An aspartate on a helix sat at the heart of this site, with a lysine and a glutamate from the binder both close by. The target was a MoaD/ThiS family protein from Verrucomicrobiales, and the binder was a nanobody. Every structure here, and every gain, loss or tie, was computed rather than measured.

Target sequence: MTVTIHYKGQIATEVGSSTEDLKFDEPIYLIGILKALSDKGTEAINDFIFDEKGQPTRSLLVLVNDEQVIDFQKTLISDDCVISLLPPIAGG

Starting nanobody: EVQLVESGGGLVKPGGSLRLSCAASGFTFGYYGMAWFRQAPGKEREFVSKIKRDGRTEYADSVKGRFTISRDNAKNSLYLQMNSLRAEDTAVYYCARENYYTVDDPFIWGQGTLVTVSS

Co-folded model of the target and the binder:
């Protein structure tokens, strides 16, 4: 299963790329995909995804195939998809 | 079935070296970050080192400069080269695969291999 990540706005600038692919052997919850991204290697991307307590930031906007998803722990990804990460509007 | 089998543990004198290996099966090795943890008697399991999918590494401060983590994706193997060993390095060492599929168990664990550093 291939999940294509689109980094939007300032996230793309900090990552140094607008897109990347992650691969998984089985269906995965969205929170698990976010954890896999946090290991990508810059502290800047971790700050956009997770707060100081290691929880997803409240202002992170996540789209799965252009539809916003709110509950990262209950959203199961079972097929190839595009996930867009948008920075918080409040600059946070 | 996911399996992680550690080997290479043993008895070694202080200042000596050991190389641990972990043979992995039941998953696509290159998709996952891998780690080593250790647990001394009567203590909680502690982080030793991690190697990410892209090859980037992290080390606990207590082992930095002495231990080197590496992986060989073609052989489905994870390694830990341990140099300048000290008595405090005595522990059971666990191979671990990152578990992105649950929030409760961040790693899948091997059975462990004992390293004893003693005169």
């Amino acid at each position: 299963m291939t999940v294509t990540i689109h980094y939007k706005g300032q996230i793309a600038t900090e990552v140094g790329s607008s897109t990347e692919d992650l691969k998984f052997d089985e269906p995965i919850y969205l929170i698990g995909i976010l954890k896999a991204l946090s290991d990508k290697g810059t502290e800047a991307i971790n700050d956009f995804i997770f707060d100081e307590k290691g929880q997803p930031t409240r202002s992170l906007l996540v789209l799965v195939n252009d539809e916003q998803v709110i509950d990262f722990q209950k959203t199961l990804i079972s097929d190839d998809c595009v996930i867009s990460l948008l920075p918080p509007i409040a600059g946070g | 079935e996911v399996q992680l089998v550690e080997s290479g543990g043993g008895l070694v004198k202080p200042g000596g070296s050991l190389r641990l290996s972990c043979a992995a099966s039941g998953f696509t090795f290159g998709y996952y970050g891998m780690a080593w943890f250790r647990q001394a008697p009567g203590k909680e399991r502690e982080f030793v080192s991690k190697i990410k999918r892209d090859g980037r590494t992290e080390y606990a401060d207590s082992v930095k400069g002495r231990f080197t983590i590496s992986r060989d994706n073609a052989k489905n193997s994870l390694y830990l080269q341990m140099n300048s060993l000290r008595a405090e390095d005595t522990a059971v060492y666990y191979c671990a695969r990152e578990n992105y599929y649950t929030v409760d168990d961040p790693f899948i664990w091997g059975q462990g291999t004992l390293v004893t550093v003693s005169s």

Numbered sequentially along each chain, with no antibody scheme, that aspartate was target Asp39. The nanobody's CDR2 loop faced it, CDR1 gathered around target Asp25 in a nearby loop, and CDR3 reached both loop and helix. Each mutant was made by editing the template, meaning the best nanobody so far.

The first mutant combined Tyr32→Gly in CDR1 with Val103→Gln in CDR3. The tyrosine had rested against target Asp25 and hydrogen-bonded to it, while the valine only grazed target Ile31. Predicted affinity sank far below the template's. No reliable pose emerged. Losing the ring may have left a gap, though either edit could have been responsible.

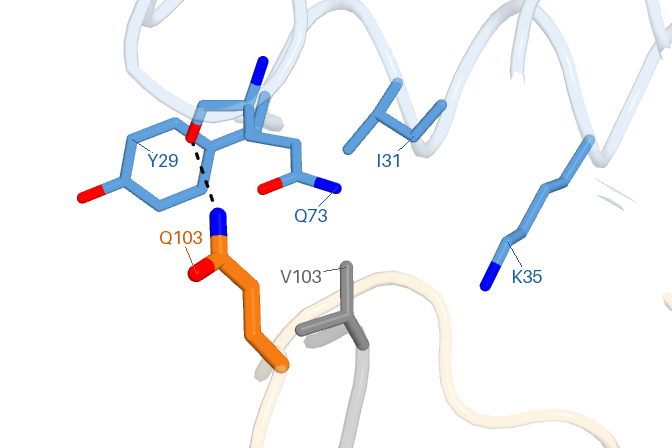
Val103→Gln, with the old side chain in gray, the new one in orange, and target residues including Ile31 and Lys35 in blue. Here and below, any dashes link polar atoms that lie close in one sampled model; the text follows the consensus of the predictions, so the two can differ.

Phe27→His in CDR1 came with Lys52→Glu in CDR2. The phenylalanine had brushed target Asp25, and the lysine had lain against target Asp39. Modelled recognition of the target was much poorer than the template's. The nanobody could not be placed with confidence. Repulsion between the glutamate and Asp39 was a plausible cause, but was not tested alone.

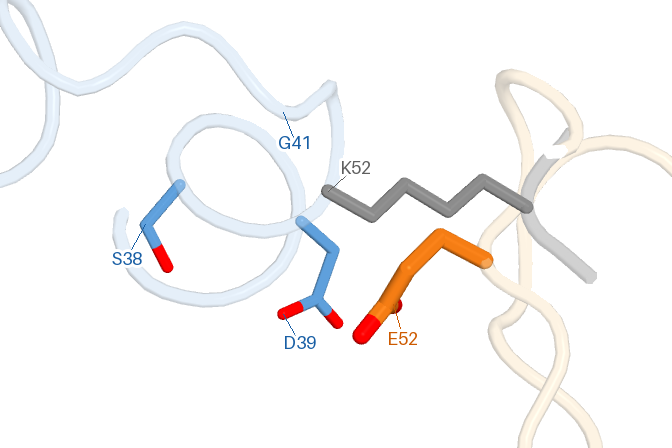
Lys52→Glu beside target Ser38, Asp39 and Gly41.

Lys52→Arg and Arg53→Ile changed neighbors in CDR2. The lysine had touched target Asp39, while the arginine contacted target Ala36 and hydrogen-bonded to its backbone. Predicted affinity increased, and both edits entered the template. Binder Arg52 still touched Asp39, while Ile53 settled against target Asp39 and Lys40, making a backbone-to-backbone hydrogen bond with the former. Binder Arg56 also reached target Thr42. Together, the edits seemed to seat CDR2 better on the helix's end.

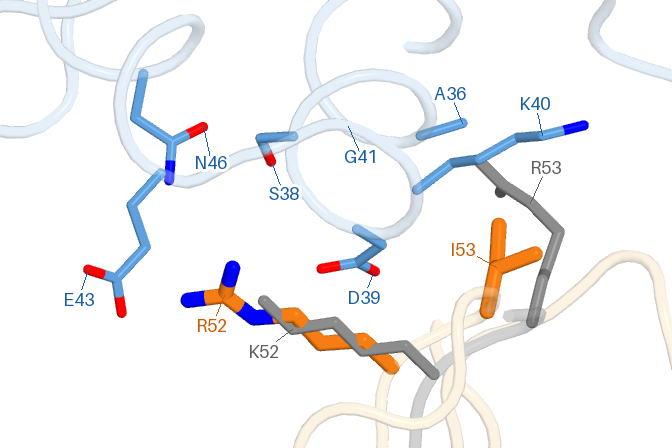
Lys52→Arg and Arg53→Ile near target Ala36, Asp39 and Lys40.

Next came Lys50→Arg in CDR2 with Tyr101→His in CDR3. The lysine had formed a salt bridge with target Asp39, and the tyrosine had covered target Glu26, Pro27 and Ile28 while hydrogen-bonding to Asp25's backbone. Computed affinity was severely compromised. Arg50 kept the bridge, and His101 met target Phe24, Glu26 and Ile28, bonding to Pro27's backbone instead. However, binder Tyr32 lost Asp25 and binder Ile53 lost its backbone bond, suggesting a disturbance across the interface.

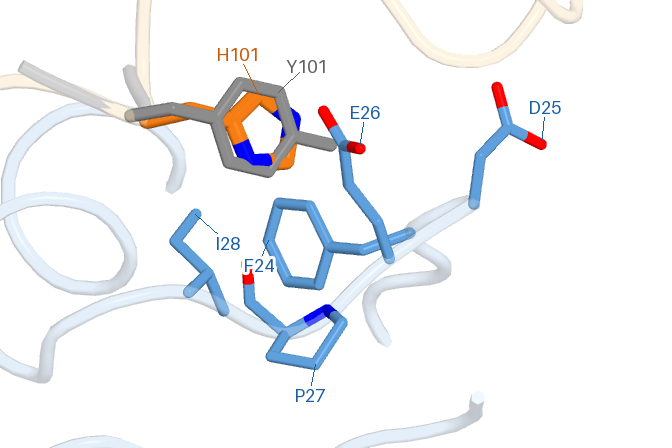
Tyr101→His alongside the target stretch from Phe24 to Ile28.

Tyr32→His, on its own, replaced the ring that leaned on target Asp25 and hydrogen-bonded to it. Predicted affinity stayed about level with the template's, and tyrosine was retained. Histidine made no lasting target contact, so the tyrosine's hydrogen bond appeared dispensable, at least with another aromatic ring in place.

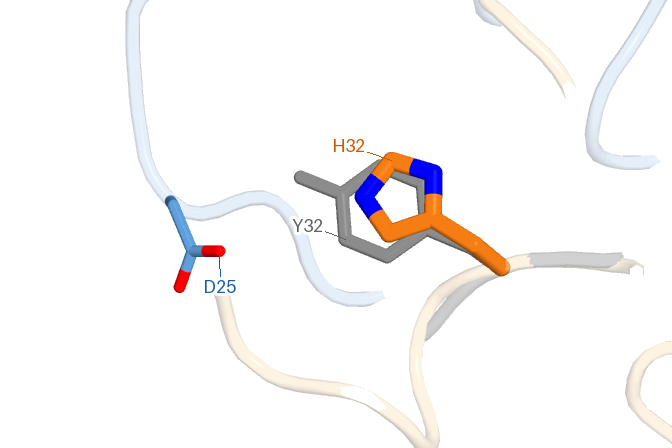
Tyr32→His beside target Asp25.

Val103→Ala shortened a CDR3 residue that had no persistent target contact in the template. Modelled recognition was about equal to the template's, and valine stayed. Alanine did not engage the target either, which probably explained why trimming it mattered so little.

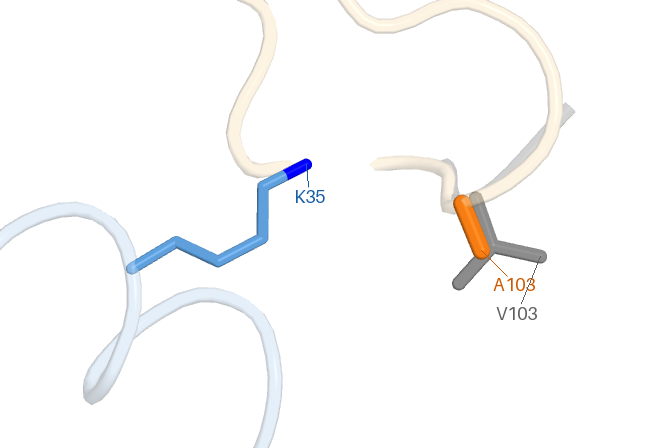
Val103→Ala with target Lys35.

Thr28→Ser in CDR1 was paired with Arg52→Tyr. The threonine had hydrogen-bonded to target Asp25 through both backbone and side chain, and the arginine had rested on target Asp39. Predicted affinity decreased relative to the template. Serine preserved those bonds and tyrosine still touched Asp39, but binder Arg56 slipped off target Thr42. Removing a positive charge near an aspartate may have contributed.

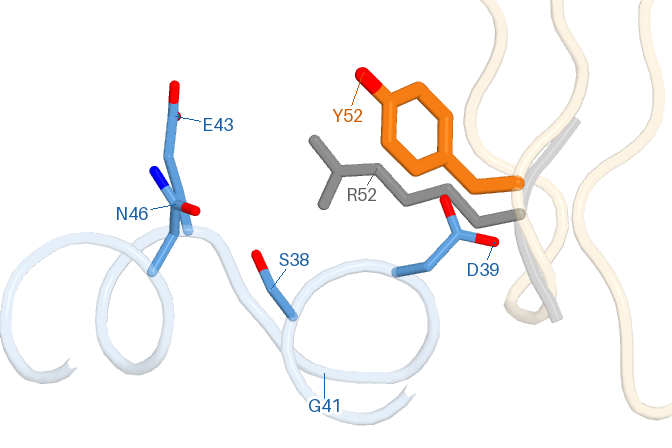
Arg52→Tyr near target Asp39, Gly41 and Glu43.

Gly33→Ala added a methyl group in CDR1, where glycine had only skimmed target Asp39. Computed affinity improved, and the edit joined the template. Alanine now pressed against Asp39, and binder Arg52 gained a salt bridge to target Glu43. The methyl probably filled a small space, and may also have steadied the loop, since alanine is less flexible than glycine.

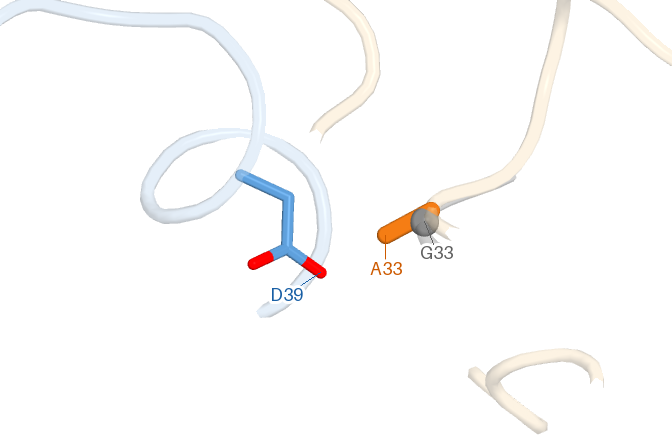
Gly33→Ala beside target Asp39.

Thr28→His and Glu98→Lys involved both aspartates. The threonine had hydrogen-bonded to target Asp25, while the CDR3 glutamate held its negative charge close to target Asp39. Predicted affinity rose above the template's, and both edits were carried forward. His28 kept the hydrogen bonds and added packing against Asp25, and Lys98 formed a salt bridge with Asp39. Binder Arg52, Arg56 and Tyr101 let go of target Glu43, Thr42 and Pro27, respectively. Turning repulsion into attraction was an appealing explanation, but the histidine could have shared the credit.

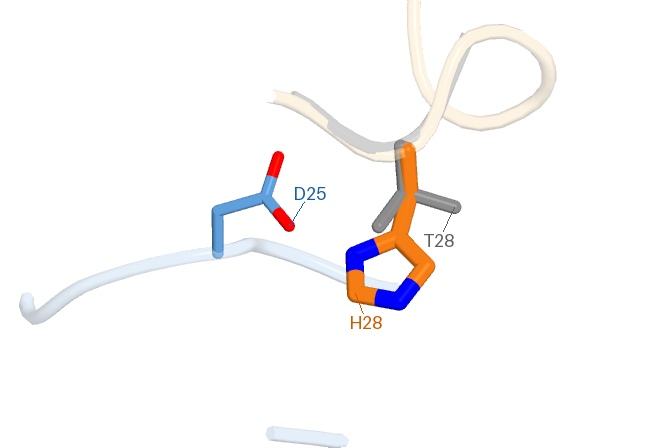
Thr28→His beside target Asp25.

Tyr31→Asp in CDR1 came with Asp54→Ser in CDR2. The tyrosine had lain across target Lys23, Phe24 and Asp25, and the aspartate against target Lys40. Modelled recognition was far poorer than the template's. Binder Asp31 found no stable contact, and His28 lost its hold on target Asp25. CDR2 gained interactions, including a Ser54 backbone bond and an Arg52 salt bridge, both to target Asp39. These apparently could not offset the loosening of CDR1, where an acid had replaced a ring beside an acidic loop.

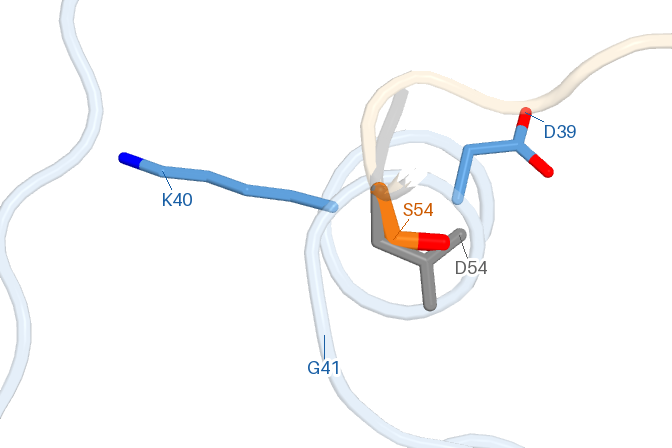
Asp54→Ser near target Asp39, Lys40 and Gly41, with the old binder laid onto the new pose.

Another mutant joined Tyr32→Asn to Arg52→Tyr. In this template, the tyrosine bonded to target Asp25, while the arginine touched target Asp39 and hydrogen-bonded to the backbone of Asp39, Lys40 and Gly41. Predicted affinity decreased sharply. There was no trustworthy pose to inspect, but losing either the CDR1 ring or arginine's hydrogen-bond donors could have hurt.

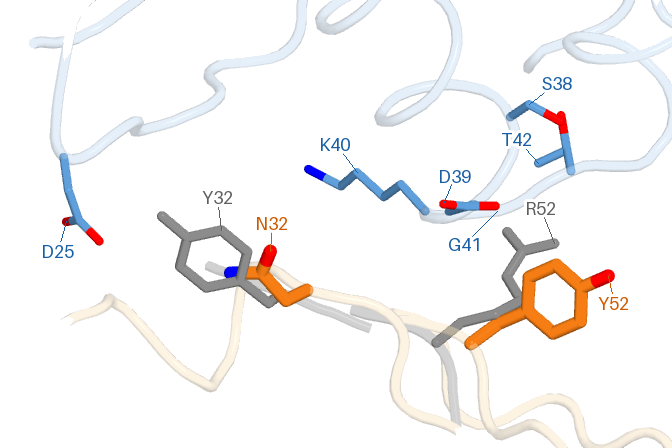
Tyr32→Asn and Arg52→Tyr with target Asp25 and the stretch from Ser38 to Thr42.

His28→Tyr and Lys50→Arg enlarged the histidine bonded to target Asp25 and the lysine paired with target Asp39. Computed affinity was badly compromised relative to the template. No convincing pose formed, so contacts offered no explanation. Both mutants carrying Arg50 had now fared poorly, hinting that charge alone was not enough there, though neither isolated that edit.

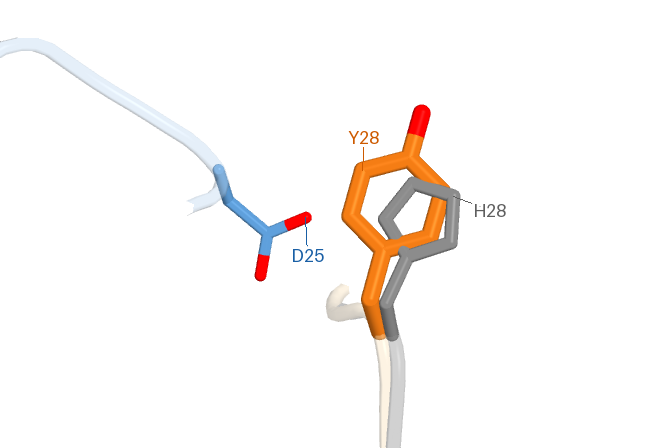
His28→Tyr beside target Asp25, with the mutant laid onto the template's pose.

His28→Phe and Lys98→Tyr replaced the same histidine at target Asp25 and the CDR3 lysine bridging to target Asp39. Predicted affinity fell far below the template's. The binding geometry was left uncertain. Phenylalanine's side chain lacks hydrogen-bonding groups and tyrosine lacks a positive charge, so the grip on either aspartate may have suffered.

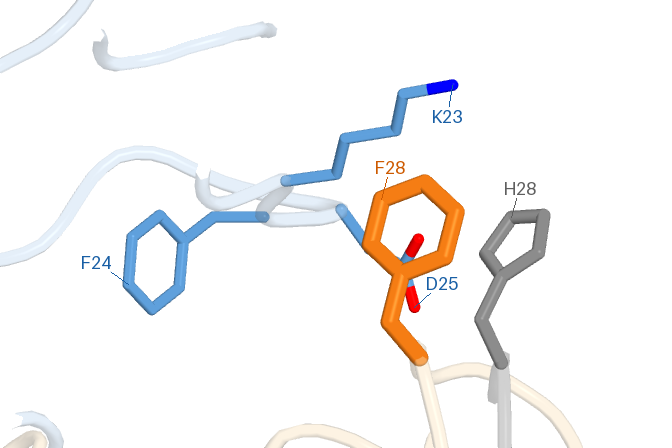
His28→Phe near target Lys23, Phe24 and Asp25.

His28→Lys was combined with Arg52→Tyr. The histidine had bonded to target Asp25, and the arginine to the target backbone from Asp39 to Gly41. Modelled recognition was poorer than the template's. Lys28 kept the backbone bond and packing but lost the side-chain bond, and Tyr52 covered arginine's former partners without hydrogen-bonding to them. Binder Asp54 and Arg56 gained contacts, while binder Tyr32 and Tyr101 lost some packing. The new contacts seemingly did not repay the lost ones.

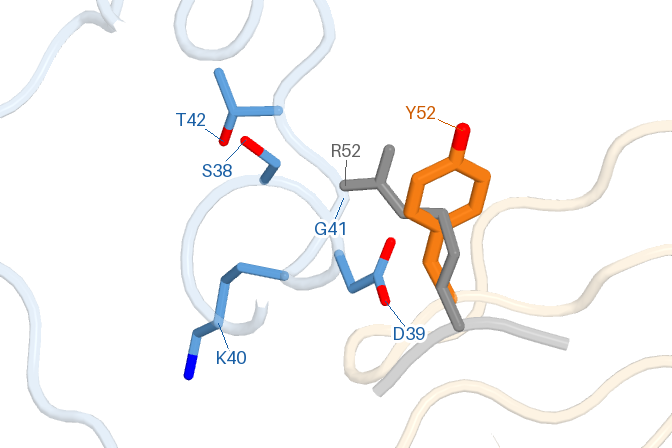
Arg52→Tyr alongside target Ser38 through Thr42.

Tyr32→Arg put a positive charge in place of the ring lying against target Asp25. Predicted affinity decreased steeply from the template's. No dependable pose was found, despite the complementary charges. With histidine tolerated here, and the glycine, asparagine and arginine mutants all faring badly, an aromatic shape seemed to matter most.

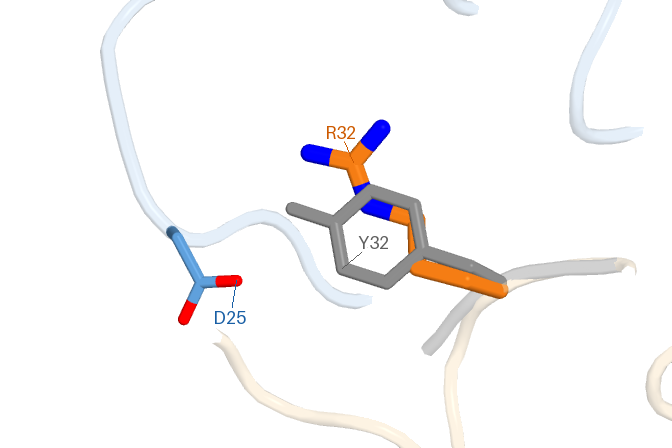
Tyr32→Arg beside target Asp25, with the mutant laid onto the template's pose.

Tyr31→Arg made the same swap at the ring spanning target Lys23, Phe24 and Asp25. Computed affinity was heavily compromised. Arg31 touched Lys23 and formed a salt bridge with Asp25, but no longer met Phe24. Binder His28 lost its backbone bond to Asp25, and binder Tyr32 its packing there. As with aspartate at this position, removing the broad ring appeared to unsettle CDR1.

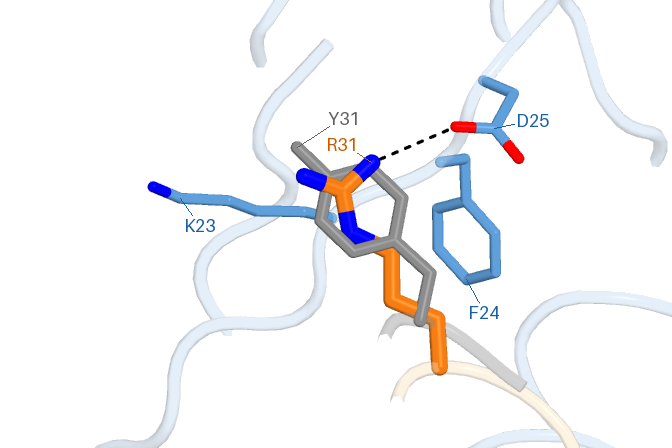
Tyr31→Arg near target Lys23, Phe24 and Asp25.

The best design overall carried Thr28→His, Gly33→Ala, Lys52→Arg, Arg53→Ile and Glu98→Lys. It was predicted to bind far better than the starting nanobody, with a confidently modelled interface.

Final nanobody: EVQLVESGGGLVKPGGSLRLSCAASGFHFGYYAMAWFRQAPGKEREFVSKIRIDGRTEYADSVKGRFTISRDNAKNSLYLQMNSLRAEDTAVYYCARKNYYTVDDPFIWGQGTLVTVSS

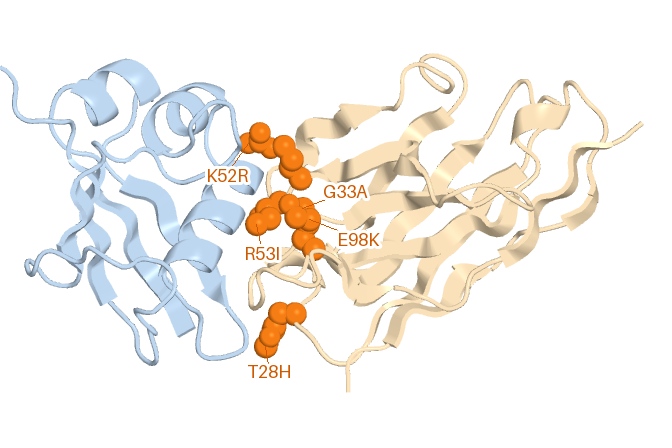
The final complex, with the target in pale blue, the binder in pale orange, and side chains that differ from the start as orange spheres.

The predictions favored a binder that treated the target's two key aspartates differently. Around target Asp39, they favored positive charge and a close fit: lysines at binder positions 50 and 98 for salt bridges, arginine at 52 to hydrogen-bond to the backbone at the helix's end, and alanine at 33 and isoleucine at 53 for packing. Of these, only the alanine was tested alone. Binder Tyr100, never edited, also lay along the helix.

Around target Asp25, they favored rings: a hydrogen-bonding histidine at binder position 28, tyrosine at 31, tyrosine or histidine at 32, and tyrosine at 101, with the evidence for 28 and 101 coming from paired edits. The clearest thing to avoid was trading the ring at 31 or 32 for arginine, however inviting the nearby acid looked. More tentatively, the predictions argued against acids at binder positions 31, 52 and 98, arginine at 50, and tyrosine at 52.